# Mutating a nanobody against a YbaB/EbfC protein

The target is a YbaB/EbfC family nucleoid-associated protein from Aestuariivivens sediminis: MFGDMMSMMGKLKETQKKVEETKRCLDTISINALSDDGNIKITITANRIIKDIDINDSLLQDKVQLEKDLIFTLNKAIEQATKVNETELAAVAKEGLPNIPGLDMFK

The starting nanobody, numbered sequentially like the target, is: DVQLQASGGGSVQAGGSLRLSCVASQNISNINIMGWYRQVPGSQRERVALIMGGPILTAGSVEGRFTISRDNAKNSIYLQMNNLKPEDSAVYYCRAYFNDYYWGQGTQVTVSS

Backbone model:
């Protein structure tokens, strides 16, 4: 019993370290999202920090179209970054989940 | 659409070595997330080794024995497996993120005592 608790606490601490390491690694992951016609490129980190916005000059003459395409592309970038973020954090957290009886939900 | 082709599995004696290869159908030079997973029948896939940005993340059970690497010129990701143990027997899968996550087909590794 005591040895099992100490072993579980050690695994939880090691998992916490791996989660923090993964969060730092996610800052180094760049994801590019493109508008449908490719005239807008958003570069975002997997922690959802926008690094760059590249807009083709052809859109500069049409403010309404530019704003619509930018909103679409920004939301696409956020969705892609969120998928990577949640996927990698869930994987490292699940890897470290010990055999804790009765713990079957996180809300 | 991206295809990943994993190969290099086989049967070896304990203490032996294998090198797994994964060839991508697209250029991997700008790909920041790639690695290897394994699955024993009846279990979920578990992460073995992952390149994530610059860092390499390695499962504790294979630390010091397995090395992940990439060769951008060959569009390839490798897993060098040394000092293999019977508990390393599994189907090994490569995975990479391009615009979504893609998996290769499995390659069987069998380590006999």
């Amino acid at each position: 019993m005591f040895g099992d608790m100490m072993s579980m606490m050690g695994k939880l601490k090691e998992t916490q370290k791996k989660v923090e390491e993964t969060k730092r690694c996610l800052d180094t992951i760049s994801i590019n999202a493109l508008s449908d016609d490719g005239n807008i490129k958003i570069t975002i980190t997997a922690n959802r920090i926008i690094k760059d916005i590249d807009i083709n000059d052809s859109l500069l003459q049409d403010k309404v179209q530019l704003e619509k395409d930018l909103i679409f592309t920004l939301n696409k970038a956020i969705e892609q970054a969120t998928k990577v973020n949640e996927t990698e954090l869930a994987a490292v957290a699940k890897e470290g989940l010990p055999n804790i009886p009765g713990l079957d939900m996180f809300k | 659409d991206v295809q990943l082709q994993a190969s290099g599995g086989g049967s070896v004696q304990a203490g032996g070595s294998l090198r797994l290869s994964c060839v991508a159908s697209q250029n991997i030079s700008n790909i920041n997330i790639m690695g290897w997973y394994r699955q024993v029948p009846g279990s979920q896939r578990e992460r073995v080794a992952l390149i994530m940005g610059g860092p390499i993340l390695t499962a504790g059970s294979v630390e010091g024995r397995f090395t992940i690497s990439r060769d951008n010129a060959k569009n390839s990701i490798y897993l060098q497996m040394n000092n293999l143990k019977p508990e390393d027997s599994a189907v090994y899968y490569c995975r990479a993120y391009f615009n979504d996550y893609y998996w290769g087909q499995g390659t069987q590794v069998t380590v006999s005592s």

All structures and outcomes here are computed predictions, untested by experiment.

## Y97L and F98L

Q: In the binder's CDR3, Y97 packs against target V84, while F98 has no steady partner. Do Y97L and F98L cost us predicted binding?

A: Yes, some is lost, and we keep the starting design. L97 still meets V84 and binder I33 gains target E88, so the contacts leave the loss unexplained.

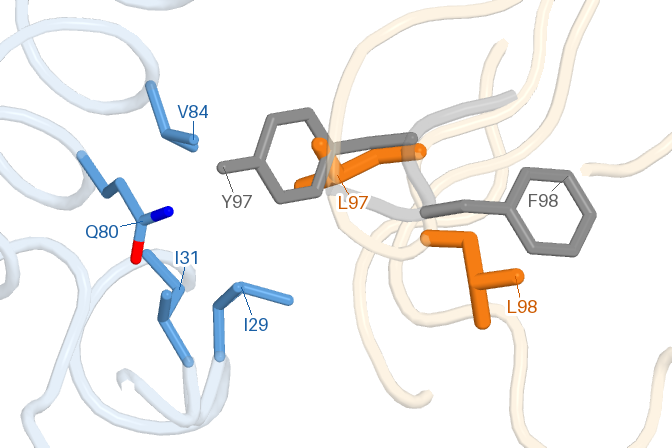
Y97L and F98L near target I29, I31, Q80 and V84, with old side chains gray, new ones orange and target residues blue. Dashes in these pictures mark polar contacts in a single prediction; the description keeps to bonds found in a majority of the models.

## N32Q and Y97L

Q: CDR1's N32 rests on target I29, and Y97 on target V84. How does N32Q with Y97L fare?

A: Better, by prediction, and it becomes the working design. Both contacts persist, and Q32 adds a hydrogen bond to the backbone of target S30. Glutamine's longer reach may help, though neither mutation is isolated.

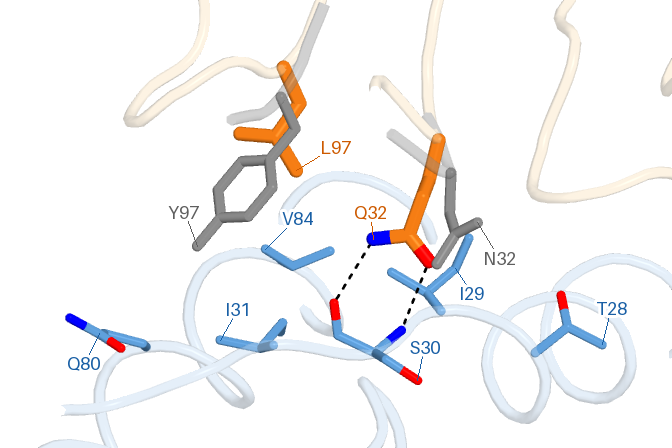
N32Q and Y97L near target I29, S30 and V84.

## G54A

Q: G54 in CDR2 has no steady target contact. Does G54A enhance predicted binding?

A: No, it reduces it. Alanine finds no partner, while binder R47 loses target T22 and binder L57 loses target C25. The loop may need glycine's backbone freedom.

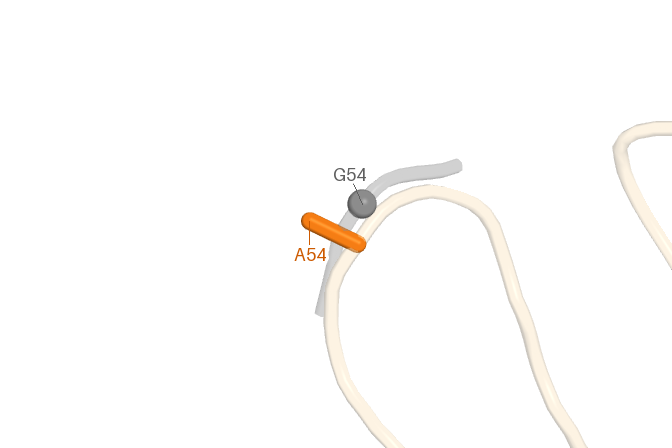
G54A, with no target residue close enough to draw.

## Q32H and Y101S

Q: Q32 holds target I29 and S30. CDR3's Y101 packs against target T87 and E88, hydrogen-bonding to the latter. Is there a price for Q32H with Y101S?

A: Yes, a large predicted loss. No reliable pose emerges. Serine probably cannot span tyrosine's reach, but either mutation could contribute.

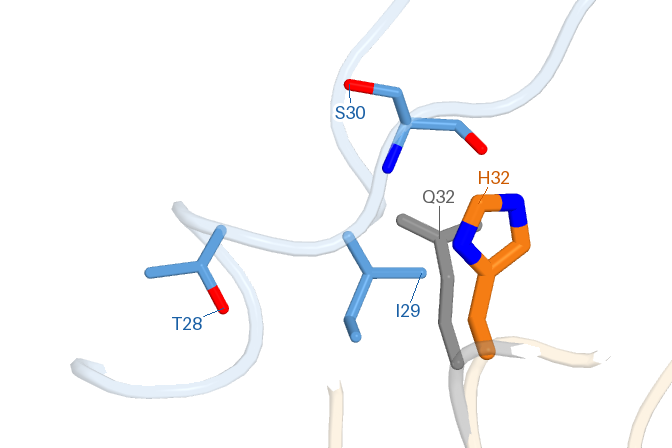
Q32H laid onto the earlier pose, near target T28, I29 and S30.

## L50I and I56V

Q: In CDR2, L50 grazes target E88 and I56 grazes target E21. How does L50I with I56V compare with the working design?

A: About equally in the model, so we keep neither. I50 still grazes E88, and V56 loses touch. Such marginal contacts probably contribute little.

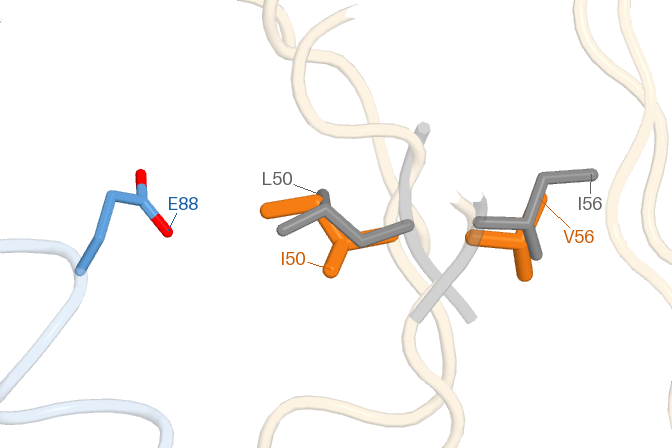
L50I and I56V, with target E88.

## F98L

Q: Binder F98 still lacks a steady partner. Does F98L alone improve predicted binding?

A: No, it weakens it. L98 also makes no steady contact, so any effect is presumably indirect, perhaps through loop shape.

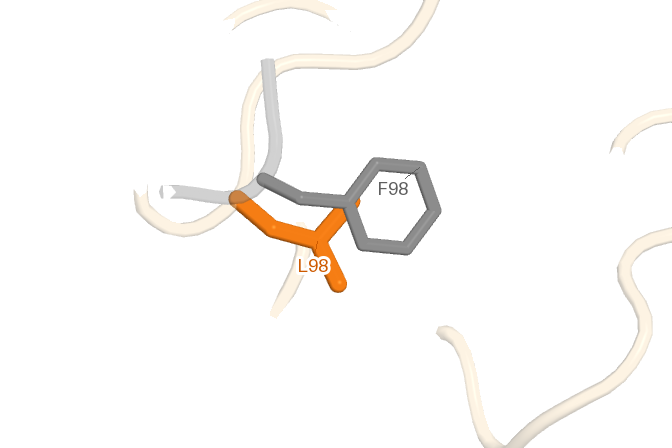
F98L, with no target residue within drawing range.

## R95K and D100T

Q: CDR3 forms salt bridges from R95 to target E88 and from D100 to target K83. Do R95K and D100T cost anything?

A: Yes, predicted binding falls sharply. K95 keeps its bridge, but neutral T100 only brushes K83. The missing charge pair is a plausible cause, though lysine may share responsibility.

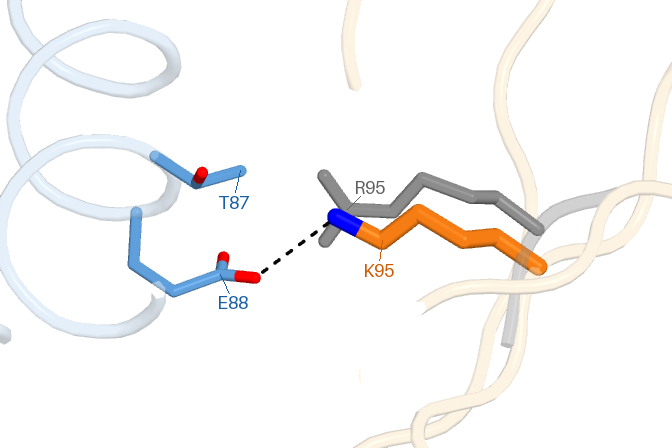
R95K near target T87 and E88.

## Y101R

Q: Y101 lies against target T87 and E88. How does the Y101R candidate fare?

A: Far worse in the prediction, with no dependable pose. Arginine could in principle pair with E88, but apparently charge cannot replace the ring's packing.

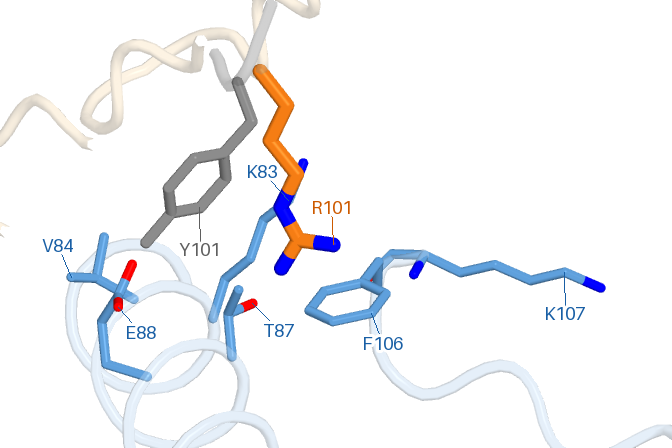
Y101R laid onto the earlier pose, near target K83, V84, T87 and E88.

## Y101N

Q: Y101 also hydrogen-bonds to target E88, as an amide could. Does Y101N enhance predicted binding?

A: No, it greatly reduces it. N101 merely grazes target F106, and new backbone bonds from the framework to target L97 and N99 do not compensate. Polarity without the ring seems insufficient.

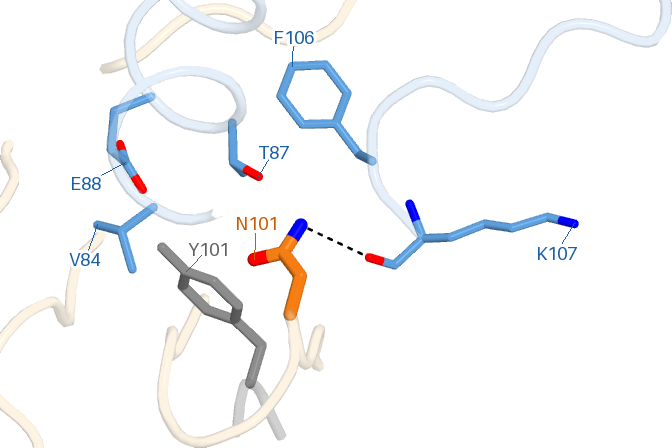
Y101N near target V84, T87, E88 and F106.

## P55L and R95Y

Q: CDR2's P55 sits on target C25, and R95 bridges to target E88. Do we lose predicted binding with P55L and R95Y?

A: No, it roughly holds, and the working design stays. The pose shifts: L55 adds target E21, Y95 only skims E88, and binder R47 now bridges to E88. These gains may offset the lost bridge.

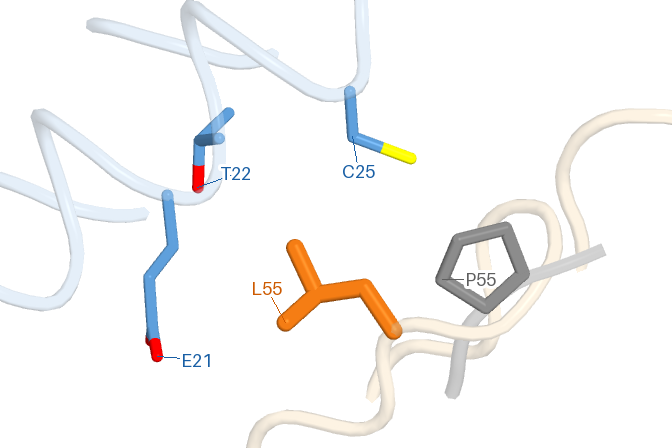
P55L near target E21, T22 and C25.

## L50Y and G53S

Q: L50 brushes target E88, and CDR2's G53 brushes target T28 and I29. How do L50Y and G53S fare together?

A: About equally by prediction, so neither is retained. In a shifted pose, Y50 grazes target T22 and S53 hydrogen-bonds to T28, but binder M52 leaves I29. Gains and losses may cancel.

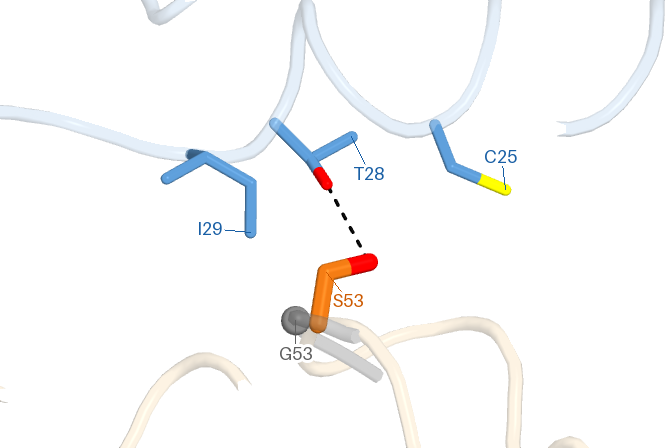
G53S near target C25, T28 and I29.

## L50M and T58A

Q: L50 lightly touches target E88, while T58 hydrogen-bonds through its backbone to target K18. Does L50M with T58A strengthen predicted binding?

A: No, it is essentially unaltered, and we keep neither. M50 has no steady contact. A58 preserves the bond, which needs no threonine side chain.

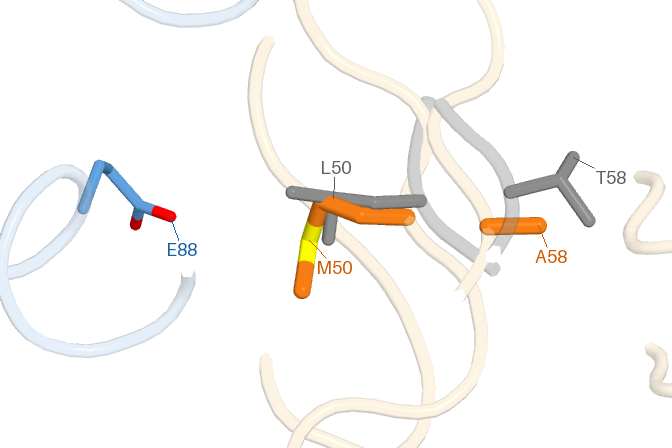
T58A and L50M, with target E88.

## L50M, L57G and Y101D

Q: L50 grazes target E88, L57 covers target E21, T22 and C25, and Y101 holds target T87 and E88. Do L50M, L57G and Y101D cost predicted binding?

A: Yes, heavily, and no trustworthy pose remains. Glycine removes a packing side chain, and aspartate would put negative charge near E88. Either could matter, whereas L50M was tolerated earlier.

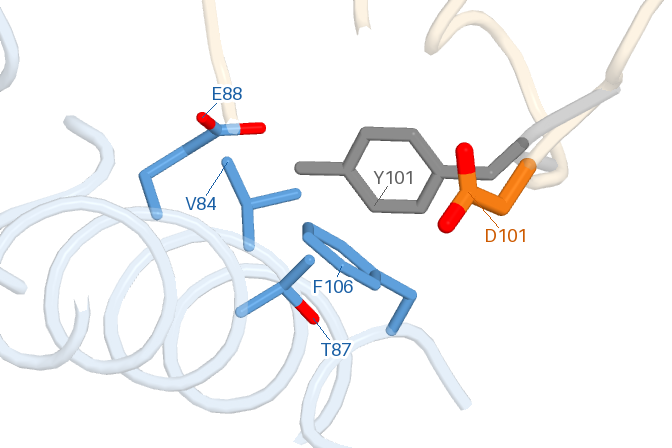
Y101D laid onto the earlier pose, near target V84, T87 and E88.

## L50V and M52Q

Q: L50 skims target E88, while CDR2's M52 nestles among target T22, C25, L26, I29 and E88. How does L50V with M52Q compare?

A: Far worse in the model, which settles on no clear pose. Since position 50 accepts other changes, the likelier cause is a polar amide in M52's largely hydrophobic patch.

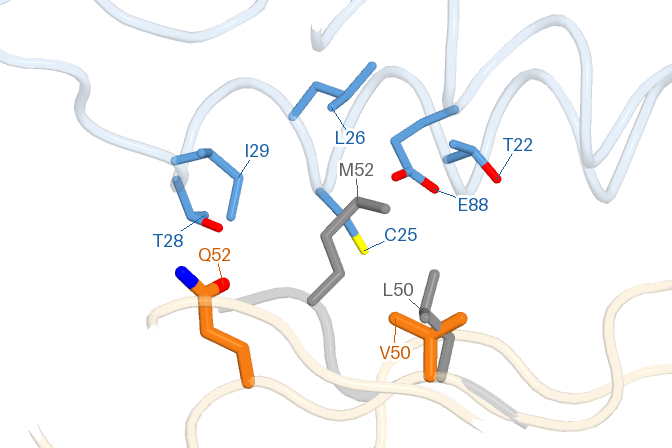
M52Q and L50V laid onto the earlier pose, near target C25, L26, I29 and E88.

## T58D and R95H

Q: T58's backbone bonds to target K18, and R95 pairs with target E88. Do T58D and R95H enhance predicted binding?

A: No, it drops steeply, leaving the pose uncertain. Aspartate may be repelled by nearby target E95. Histidine probably forfeits the salt bridge, though Y95 did so without a net loss.

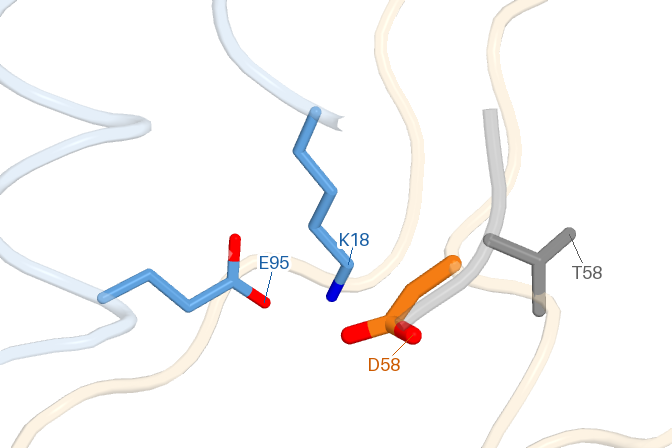
T58D near target K18 and E95.

## I31L, I33S and P55L

Q: In CDR1, I31 has no steady partner and I33 packs against target I29 and E88. P55 rests on target C25. Do I31L, I33S and P55L cost us anything?

A: No, predicted binding improves, and this becomes the working design. L31 remains unengaged, S33 only grazes E88, and L55 adds target E21. Binder R47 bridges to E88, and binder L57 reaches target K18. Broader helix coverage may help, but no mutation earns sole credit.

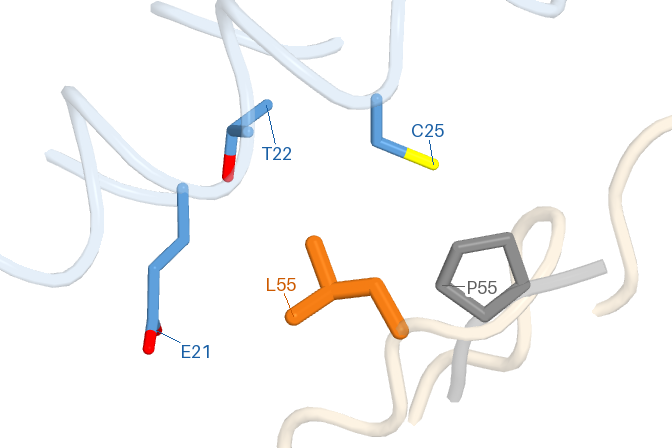
P55L beside target E21, T22 and C25.

## Q32V and M52Y

Q: Q32 engages target I29 and S30, and M52 packs against target C25, L26, I29 and E88. How does Q32V with M52Y fare?

A: Far worse by prediction, without a credible pose. Valine's side chain cannot hydrogen-bond, and a rigid tyrosine may not fit where flexible methionine does.

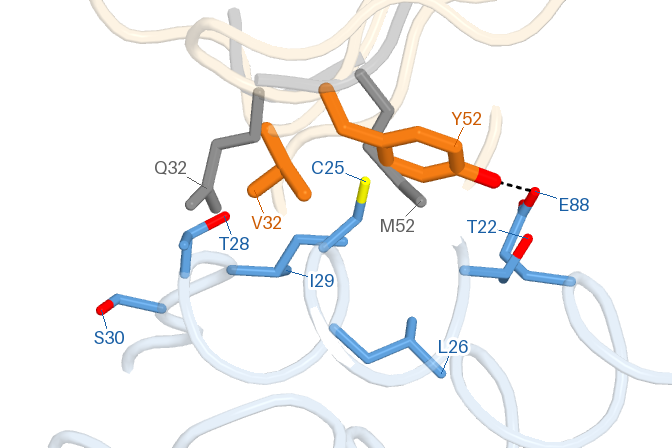
M52Y and Q32V near target C25, L26, I29, S30 and E88.

## F98L

Q: F98 has no steady partner in this working design either. Does F98L enhance predicted binding here?

A: Yes, and we carry it forward. L98 only brushes target S30, which hardly explains the gain. The same mutation hurt earlier, so its effect appears to depend on the intervening changes.

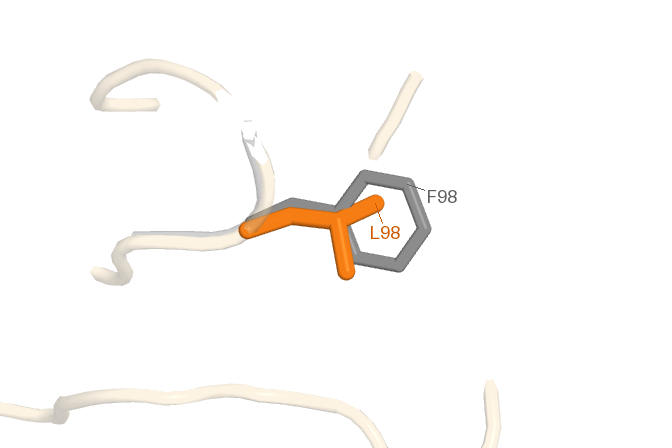
F98L, with no target residue near enough to show.

## L57F and N99Q

Q: L57 packs against target K18 and V92. CDR3's N99 lies on target I31 and N32, with hydrogen bonds to target N32 and Q80. Do L57F and N99Q cost predicted binding?

A: No, it stays about level, and the working design stands. F57 moves to target E21, T22 and C25. Q99 trades its packing for a bond to the backbone of target S30. These exchanges seem to balance.

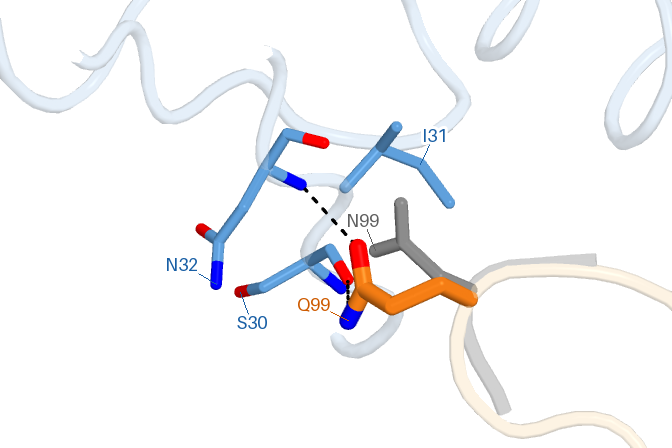
N99Q near target S30, I31 and N32.

## What this target wants

The best design carries I31L, N32Q, I33S, P55L, Y97L and F98L, and is predicted to bind far better than the start: DVQLQASGGGSVQAGGSLRLSCVASQNISNLQSMGWYRQVPGSQRERVALIMGGLILTAGSVEGRFTISRDNAKNSIYLQMNNLKPEDSAVYYCRALLNDYYWGQGTQVTVSS

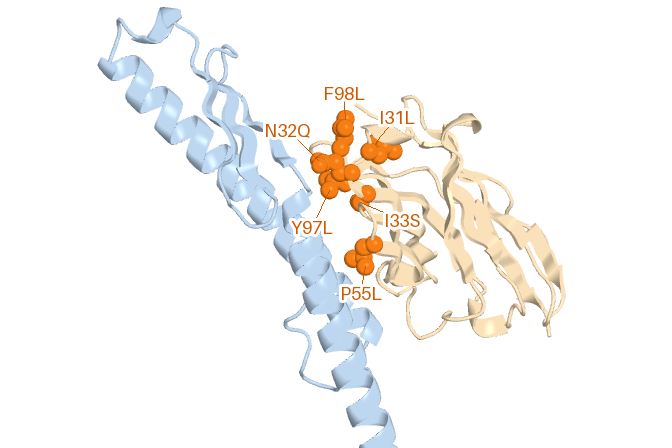
The final complex, with the target pale blue, the binder pale orange and mutated side chains as orange spheres.

The predictions favor a flexible hydrophobic M52 against target C25, L26 and I29, with binder L55 and L57 along that helix and binder L97 on target V84. They favor tyrosine at binder position 101, packing against target V84 and T87 and hydrogen-bonding to target E88. The amides of binder Q32 and N99 suit the exposed backbone of the target strand from S30 to N32.

Complementary charges complete the modelled interface: binder R47 and R95 meet target E88, R47 also meets target E95, and binder D100 meets target K83.

The predictions discourage replacing binder Y101 or G54. They also caution against changing binder M52 or D100, or placing an acid at binder position 58, although that evidence comes from combined mutations. Binder position 50 is comparatively forgiving, while position 98 needs judging afresh in each design.